Target, a Spx/MgsR family RNA polymerase-binding regulatory protein from a Gammaproteobacteria bacterium, possibly one domain of it: MTKIYGIRSCDTCRKALAWLASHHIKYEFIDLRADGIDEGLVRRWQKVAGWETLLNKRSITWRKIPPFDREDLNADKACELILSFPTVMKRPVLDNGKQVILGFNGLSYDKLQLK
Starting binder, an antibody Fv with its heavy-chain (HC) and light-chain (LC) variable domains: VH: DVQLQESGPSLVKPSQTLSLTCSVTGDSVTRNEWSWIRKFPGNRLEYMGFVIRSGSAIYNPSLKSRISITRDTSKNQYYLDLNSVTTEDTATYYCANYQLDYWGQGTLVTVSA VL: DIVLTQSPATLSVTPGNSVSLSCRASQSIIDELHWYQQKSHESPRLLIKYTNQLMSGIPSRFSGSGSGTDFTLSINSVETEDFGMYFCQQSDELVPTFGGGTKLEIK

Co-folded model of the target and the binder:
Amino acid sequence: MTKIYGIRSCDTCRKALAWLASHHIKYEFIDLRADGIDEGLVRRWQKVAGWETLLNKRSITWRKIPPFDREDLNADKACELILSFPTVMKRPVLDNGKQVILGFNGLSYDKLQLK
Amino acid sequence: DVQLQESGPSLVKPSQTLSLTCSVTGDSVTRNEWSWIRKFPGNRLEYMGFVIRSGSAIYNPSLKSRISITRDTSKNQYYLDLNSVTTEDTATYYCANYQLDYWGQGTLVTVSA
Amino acid sequence: DIVLTQSPATLSVTPGNSVSLSCRASQSIIDELHWYQQKSHESPRLLIKYTNQLMSGIPSRFSGSGSGTDFTLSINSVETEDFGMYFCQQSDELVPTFGGGTKLEIK
């Protein structure tokens, strides 16, 4: 079952959902703020995609985090930041058990149709 | 279930430091974000600040460095210190998680000579 | 700072009637608006998160709507246990802010 984690009011998330619907891919949408993400899930995504890749350092939330908590990053610190402030993570995150895709553009999602 | 309980003095003199404790049960103080909120006479709510998992705190700018929020992982507690209080700091003080879906009972603190 | 303006300040209603409470933000907060109830001598209780997501255990007569800057809490067929204070709260900034509240009282 394809799961997509994001925020329904986010433009990128809406584009991803529209893409999935137009390609007849069944999915479960999970609001990463409301339904929560847990440490296990974040650790899985870090392992598959890399902890650096999972962070959105261009987010407004990122800029407001105290400098001490943004310095000398590693997988553990990144995980803690994402759990405290889910909006510092790239969104949406598509996870179908085989693939983890961060963000959205049509080319990245075309890979879902490969086998 | 997460439960939060405030404790501390009900009366503080002007110019002193107001110190409150929140005891957390049902969760670890290091595995979540924890807040202090106050409600003034007249029903105005003010979010004071919160501590994140690393132990760093983020404060309401209006409190102008009078505020300190800290925690003690061995006691599973977190604390509010508000320096140089005046009668305008008289309020009911609540502890809560950052998402504000779990609240303590609140404790009235009166600042009076 | 994001200022939330609630109106009316006081709303008198006969039980069984429906009401709407308004919360207006000084800038767009998209859907980052939450509603709380506080009865006398109780702590605030989260009713609705993210504009329209009803919390578990909250009666379905409560609903939320809106987007951007204008938000509404609706109570269909007010019951006597609904009287008290209602607050909106935004989470678009790291340090949230609250509205000034609406007192719902018996007419």

Residues were numbered sequentially along each chain. The target's site combined helical residues (Lys64, Asp69, Leu83, Ser84) with loop residues (Ser9, Arg33, Ala34, Pro66, Phe85), so it offered greasy, polar and charged surface side by side. HC covered the part around Phe85: Phe50 and Ile52 lay on that ring, Ile58 on Pro66 and Arg53 on Leu83, while Ser54 and Ser56 hydrogen bonded to Asp69 and Glu33 to Ser84. LC covered the part around Arg33, which Asp31 and Glu32 met with salt bridges. Tyr50 and Lys49 sat nearby, and Leu94 reached Lys64 and Phe85. The structures and the rankings below all came from computed interface predictions; no affinity was measured, and whether any of these antibodies binds is unknown.

The first mutant, HC I52F/I58H, changed two CDR-H2 residues: Ile52, which rested on Phe85, and Ile58, which rested on Pro66. It ranked far worse than the starting design, which remained the incumbent. The model could not place the mutant reliably, so there were no new contacts to read. Histidine is more polar than isoleucine and may have suited Pro66 less well, but the two mutations cannot be separated.

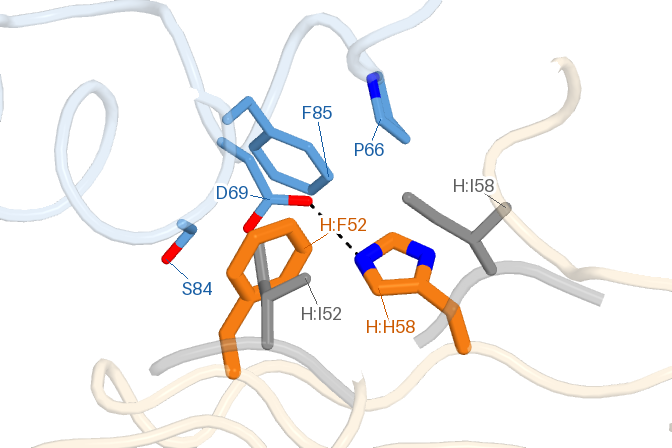
HC I52F/I58H near target residues Pro66, Asp69, Ser84 and Phe85, with the old side chains in gray, the new ones in orange and the target in blue. Dashes in these pictures mark polar contacts in a single prediction; the description keeps to bonds found in a majority of the models.

Next came LC Y50H/L94P. Tyr50, in CDR-L2, lay against Arg33 and Ala34; Leu94, in CDR-L3, touched Lys64 and Phe85. The pair was expected to reduce affinity greatly, and the incumbent stood. Again the predicted complex was too uncertain to interpret. Both replacements are smaller than the originals, so lost contact area is a plausible cause.

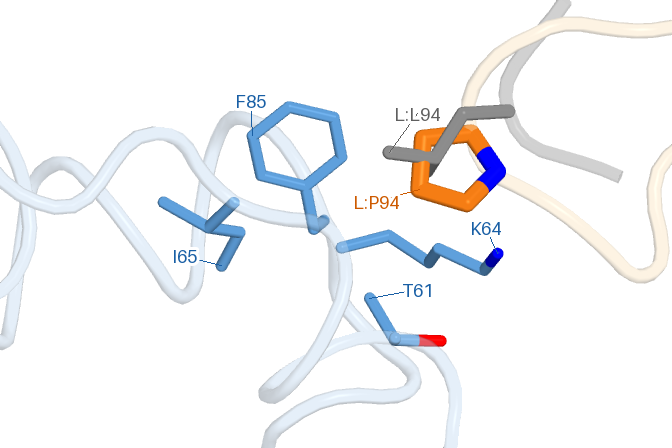
LC L94P, with target residues Thr61, Lys64, Ile65 and Phe85.

The third mutant joined HC I52M to LC E32M. Ile52 covered Phe85, and Glu32, in CDR-L1, formed a salt bridge with Arg33. In the prediction it came out level with the incumbent, which was kept. Met52 touched Asp69 as well as Phe85, while Met32 made only marginal contact with Arg33 and Thr87. Elsewhere, HC Arg53 gained a hydrogen bond to Ser84, HC Tyr98 reached Phe85 and LC Leu94 reached Ile65. These gains may have offset the lost salt bridge.

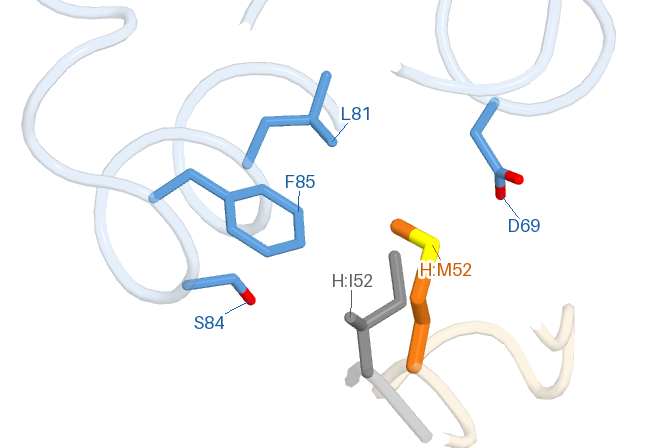
HC I52M, with target residues Asp69, Leu81, Ser84 and Phe85.

Three mutations came together in HC F50P/S56Q with LC D31E. Phe50 lay on Phe85, Ser56 hydrogen bonded to Asp69, and LC Asp31 paired with Arg33 and hydrogen bonded to Ser9. This mutant came out far behind, leaving the incumbent in place, and its pose was not trustworthy enough to show what replaced those contacts. Proline has no aromatic ring to offer Phe85, which may have contributed; D31E at least preserved the charge.

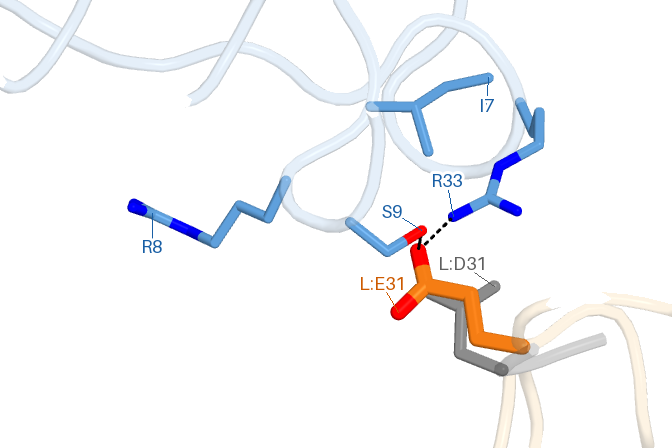
LC D31E, with target residues Ile7, Arg8, Ser9 and Arg33.

HC Q99K and LC E93D were then tried together. Gln99, in CDR-H3, had no lasting contact with the target, and Glu93, in CDR-L3, only grazed Lys64. The mutant ranked better and became the incumbent, carrying both mutations forward. Lys99 hydrogen bonded to the backbone of Arg33 and Ala34 and formed a salt bridge with Asp35, while Asp93 formed one with Lys64. New pairs of opposite charge are the likely reason, though the share of each is unknown.

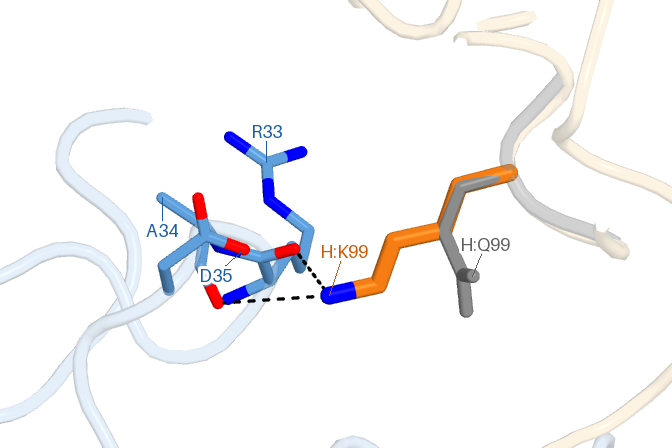
HC Q99K, with target residues Arg33, Ala34 and Asp35.

On that background, HC E33I/I52L altered Glu33, the CDR-H1 residue that hydrogen bonded to and packed against Ser84, and Ile52, still on Phe85. It was expected to reduce affinity greatly, so the incumbent was unchanged. Ile33 turned to Phe85, Leu52 touched Pro66, Asp69 and Phe85, and Arg53 gained a hydrogen bond to Ser84. Against that, Phe50 lost Phe85, Arg53 lost Leu83 and Lys99 lost its hydrogen bond to the backbone of Arg33. Isoleucine's side chain cannot hydrogen bond to Ser84, a probable part of the cost.

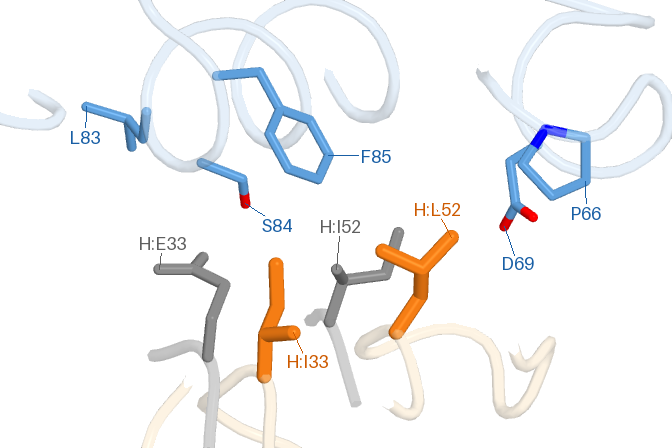
HC E33I/I52L, with target residues Pro66, Asp69, Leu83, Ser84 and Phe85.

HC E33N/I58L with LC Q53M returned to Glu33 and its Ser84 contacts, and to Ile58 on Pro66. LC Gln53, in CDR-L2, was only marginally in touch with the target's own Asp31. This mutant came out ahead in the prediction, and all three mutations entered the new incumbent. Asn33 kept the hydrogen bond to Ser84 and added one to its backbone; Leu58 stayed on Pro66; Met53 made slight contact with Ala34. Arg53 gained a salt bridge with Glu80, along with packing and a backbone hydrogen bond to Ser84. Asparagine is polar but uncharged, which may suit Ser84, although the three mutations were not tested apart.

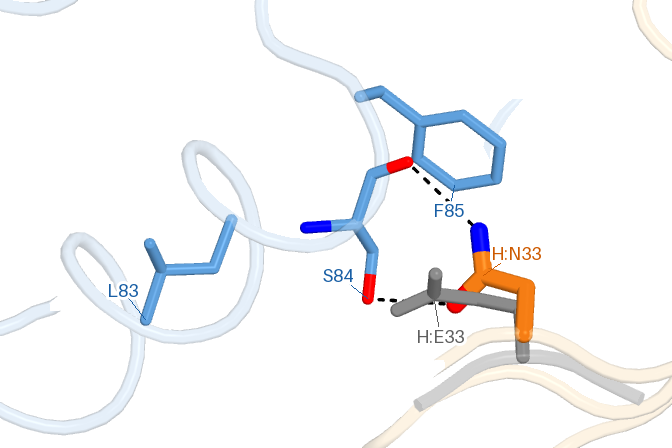
HC E33N, with target residues Leu83, Ser84 and Phe85.

HC S56N was combined with LC E32K/D93T. Ser56 hydrogen bonded to Asp69, Glu32 formed a salt bridge with Arg33, and Asp93 formed one with Lys64. The mutant ranked far worse, and the incumbent held. No dependable pose emerged. Lys32 would have put positive charge where Arg33 had met a negative one, and threonine has no charge for Lys64; both may have hurt.

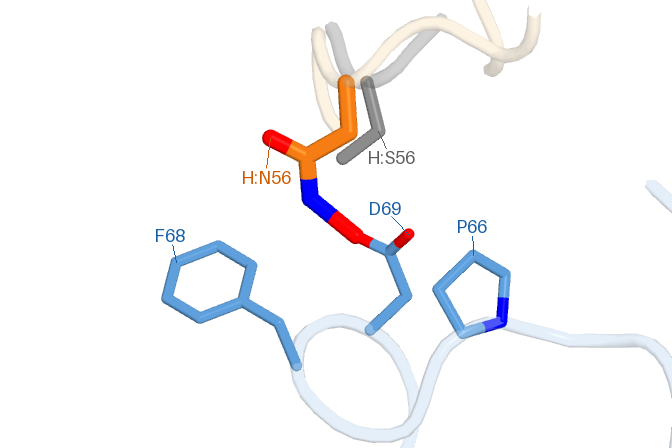
HC S56N, with target residues Pro66, Phe68 and Asp69.

HC K99E and LC Y50D each introduced an acid. In the incumbent, Lys99 had settled into marginal contact with Arg33, Ala34, Asp35 and Gly36, and Tyr50 lay on Arg33. The double mutant was expected to reduce affinity, and the incumbent stayed. Glu99 made no lasting contact. Asp50 did form a salt bridge with Arg33, and LC Lys49 hydrogen bonded to the backbone of Arg33, but Asp50 also came close to the target's Asp31. Repulsion between like charges may have outweighed the new pair.

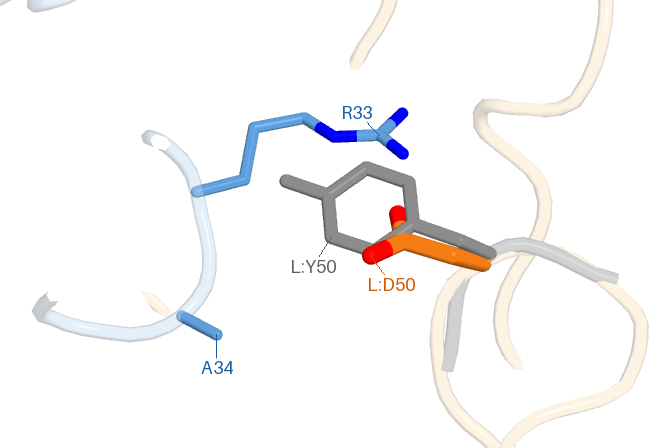
LC Y50D, with target residues Arg33 and Ala34.

HC R31K and LC M55E changed two residues, one in CDR-H1 and one in CDR-L2, that had no stable contact with the target. The mutant ranked better, and both mutations were carried into the new incumbent. Lys31 formed a salt bridge with Glu39, and LC Met53 now lay on Ala34, while Glu55 still touched nothing. The new salt bridge is the likeliest source of the gain, but the contacts do not explain why arginine, also positive, had not formed it.

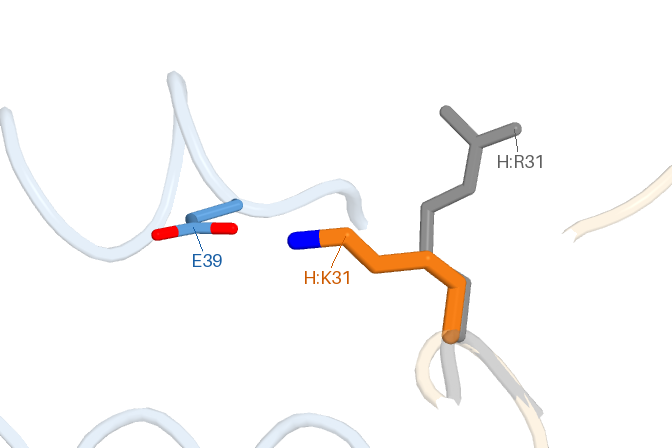
HC R31K, with target residue Glu39.

HC I52S and LC D93G removed the side chain on Phe85 and the acid paired with Lys64. The result was predicted to be worse, so the incumbent remained. The whole pose shifted. Ser52 hydrogen bonded to Asp69, Phe50 and Ser56 moved onto Pro66, and LC Ser91 made a backbone hydrogen bond to Lys64, which Gly93 hardly reached. Meanwhile Asn33 lost its packing on Ser84 and the hydrogen bond to that residue's backbone, and Arg53 lost Leu83. Serine is small and polar, a poor substitute for isoleucine against Phe85.

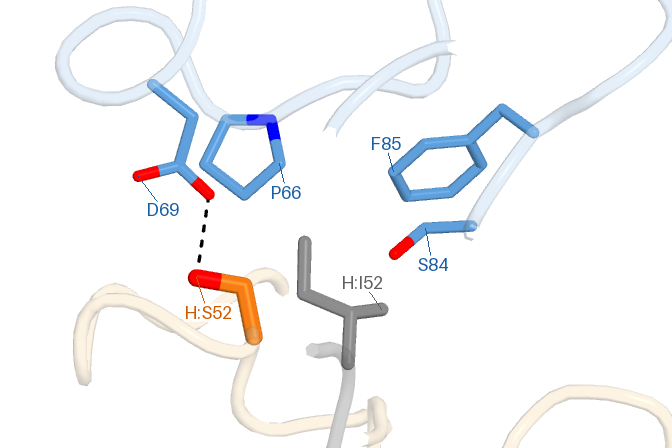
HC I52S, with target residues Pro66, Asp69, Ser84 and Phe85.

HC R53Y/Y98I altered two busy positions. Arg53 packed on Glu80, Leu83 and Ser84, formed a salt bridge with Glu80 and made a backbone hydrogen bond to Ser84; Tyr98, in CDR-H3, lay on Phe85. The mutant fell far behind the incumbent, which was retained. Tyr53 still touched Glu80 and Ser84, but Ile98 had only slight contact with Phe85. Asn33 lost its packing on Ser84 and its hydrogen bond to the backbone there, and LC Tyr50 lost Ala34. Tyrosine brings no positive charge to Glu80, a likely part of the loss.

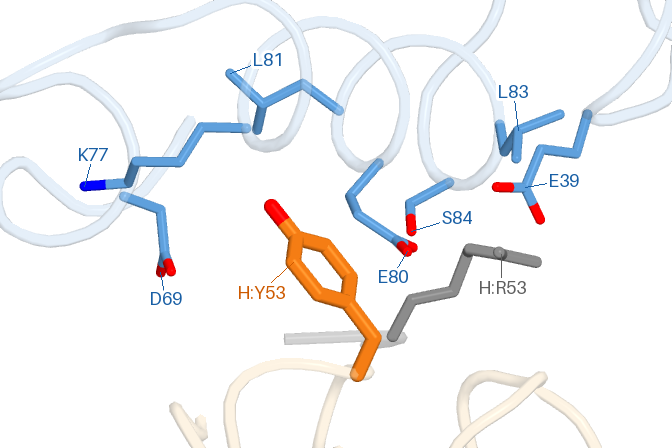
HC R53Y, with target residues Glu39, Asp69, Lys77, Glu80, Leu81, Leu83 and Ser84.

HC S54T was paired with LC L94D. Ser54 hydrogen bonded to Asp69, and Leu94 packed against Lys64 and Phe85. A large drop in affinity was predicted, and the incumbent was kept. Thr54 preserved the hydrogen bond and added packing on Asp69, but Asp94 barely met Lys64. Arg53 lost its backbone hydrogen bond to Ser84, and LC Tyr50 and Met53 both lost Ala34. A charged aspartate is a poor match for Phe85, which may account for some of the damage.

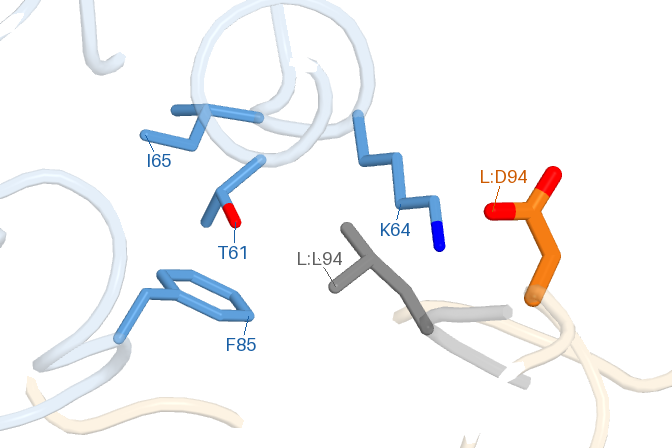
LC L94D, with target residues Thr61, Lys64, Ile65 and Phe85.

HC Y98I returned, this time with LC Y50G. Tyr98 covered Phe85, and Tyr50 covered Arg33 and Ala34. The mutant ranked far worse, with no change of incumbent. Neither new residue kept a lasting contact. Lys99 regained its salt bridge with Asp35, but Arg53 lost its packing and backbone hydrogen bond at Ser84, and LC Met53 lost Ala34. Glycine has no side chain with which to cover Arg33, so lost surface on both chains is a reasonable explanation.

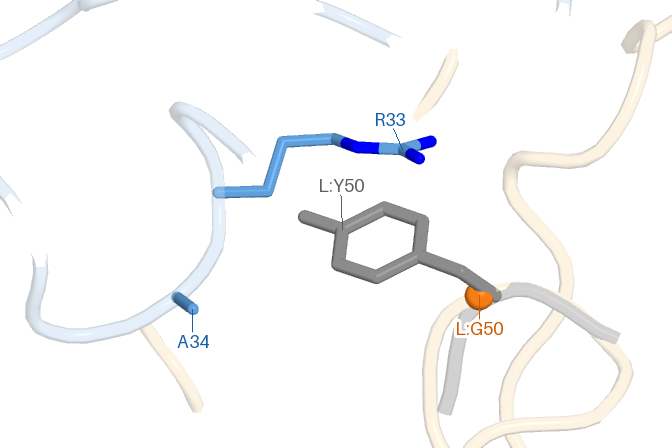
LC Y50G, with target residues Arg33 and Ala34.

HC R53L/Y98M with LC Y50W replaced Arg53, with its contacts to Glu80, Leu83 and Ser84, together with the two tyrosines on Phe85 and on Arg33 and Ala34. It was expected to reduce affinity by a wide margin, and the incumbent survived. Yet Met98 still lay on Phe85, Trp50 still covered Arg33 and Ala34, and Ile52 gained Ser84. Leu53 kept Glu80 and Leu83 but, being uncharged, could not form the salt bridge, the clearest loss among these contacts.

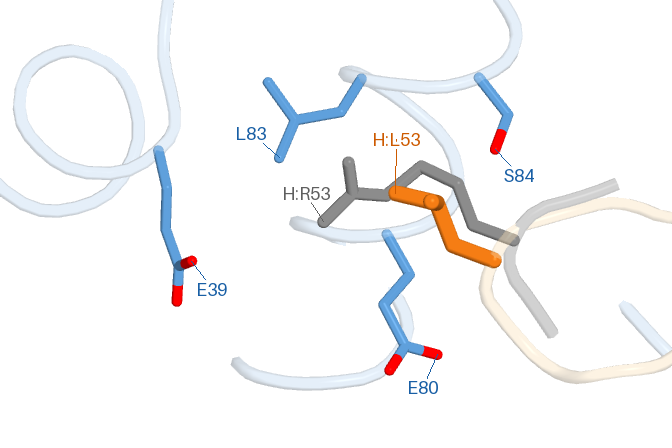
HC R53L, with target residues Glu39, Glu80, Leu83 and Ser84.

HC R53T/K99R changed Arg53 again, along with Lys99, which had only marginal contact with Arg33, Ala34 and Gly36. The prediction put this mutant far behind, and the incumbent stood. Arg99 hydrogen bonded to the backbone of Arg33, Ile52 reached Asp69, and LC Met53 reached the target's Asp31. Thr53, however, scarcely touched Glu80 and Ser84. Threonine is shorter and uncharged, so the missing salt bridge again offers a probable reason.

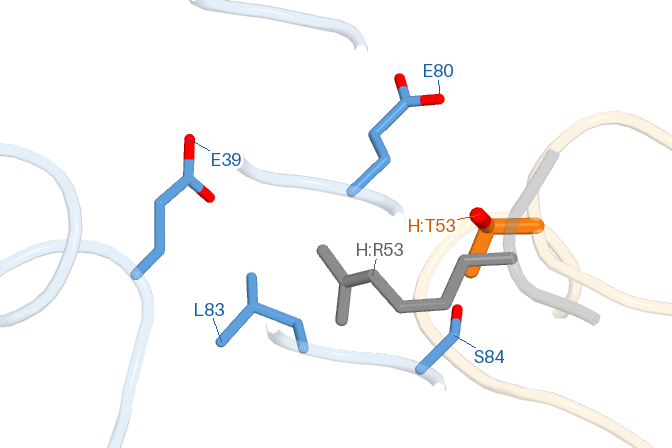
HC R53T, with target residues Glu39, Glu80, Leu83 and Ser84.

LC D31S/D93T removed two acids, Asp31 from its salt bridge with Arg33 and Asp93 from its salt bridge with Lys64. The mutant ranked worse, and the incumbent was unchanged. Ser31 was only marginally in contact with Ser9 and Arg33, as was Thr93 with Lys64, and HC Tyr98 lost Phe85. Without negative charge, neither new side chain could replace its salt bridge, the simplest explanation for the result.

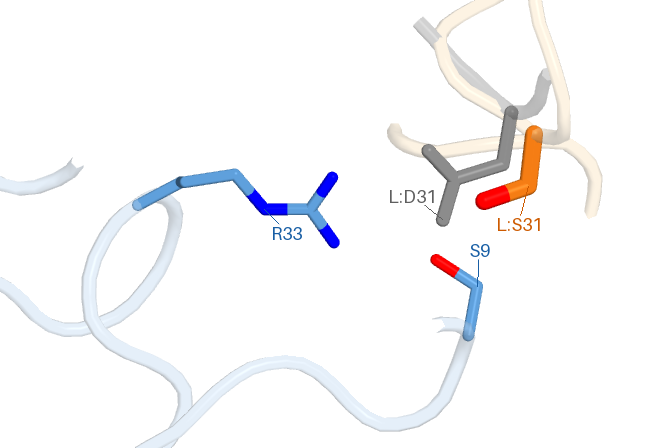
LC D31S, with target residues Ser9 and Arg33.

HC R53D/S54D/S56T rewrote much of CDR-H2: Arg53 with its Glu80 salt bridge, and Ser54 and Ser56 with their hydrogen bonds to Asp69. It came out far behind the incumbent, and the pose was too uncertain to yield contacts. Two new acids facing a patch that contains Glu80 and Asp69 would be expected to repel it.

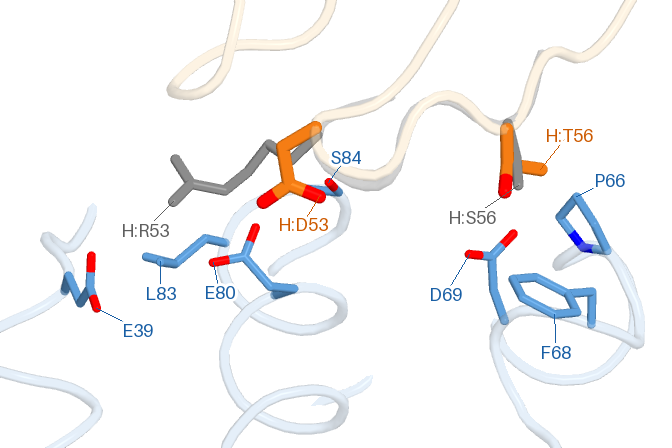
HC R53D/S56T laid onto the earlier design's pose, with target residues Glu39, Pro66, Phe68, Asp69, Glu80, Leu83 and Ser84.

The incumbent at the close was therefore the best design overall. It carried HC R31K/E33N/I58L/Q99K and LC Q53M/E93D/M55E, and it ranked far better than the starting antibody, with a confidently predicted interface.

Final design, HC and LC: VH: DVQLQESGPSLVKPSQTLSLTCSVTGDSVTKNNWSWIRKFPGNRLEYMGFVIRSGSALYNPSLKSRISITRDTSKNQYYLDLNSVTTEDTATYYCANYKLDYWGQGTLVTVSA VL: DIVLTQSPATLSVTPGNSVSLSCRASQSIIDELHWYQQKSHESPRLLIKYTNMLESGIPSRFSGSGSGTDFTLSINSVETEDFGMYFCQQSDDLVPTFGGGTKLEIK

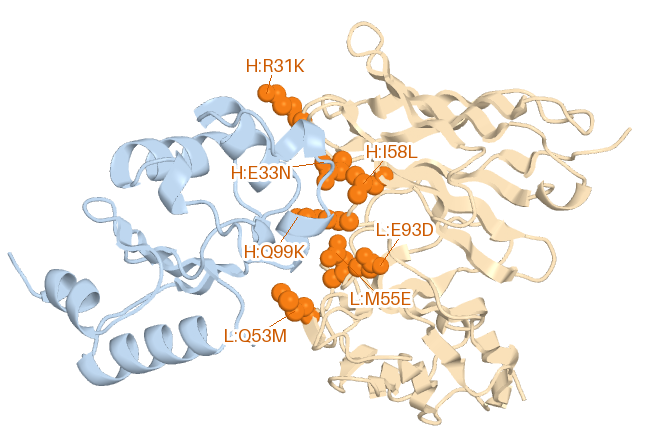
The whole final complex, target in pale blue and binder in pale orange, with the side chains that differ from the start shown as orange spheres.

What the predictions favor is a binder that treats this site as a greasy center ringed by charges. Around Phe85 and Pro66 they favor nonpolar or aromatic side chains: HC Phe50, Ile52, Leu58 and Tyr98, with LC Leu94. Methionine at HC 52 was tolerated alongside LC E32M; polar or charged replacements at HC 52, HC 58 and LC 94 all appeared in losing mutants.

Around that center, charge should be matched. HC Arg53 suits Glu80, and all four of its replacements ranked far worse, though always in company. HC Lys31 suits Glu39, and LC Asp31 and Asp93 suit Arg33 and Lys64. LC Glu32 also pairs with Arg33, but its loss was tolerated once, so it looks less critical. At Ser84, HC Asn33 offers an uncharged hydrogen-bonding side chain. HC Ser54 and Ser56 are best left alone beside Asp69, and LC Tyr50 beside Arg33 and Ala34, since every mutant that changed them lost ground, even where contacts survived.

The things to avoid are acids facing Glu80 or Asp69, positive charge facing Arg33, and small or polar residues over Phe85. Because nearly every mutant combined several mutations, these remain leanings rather than rules, and single mutations would be the way to test them.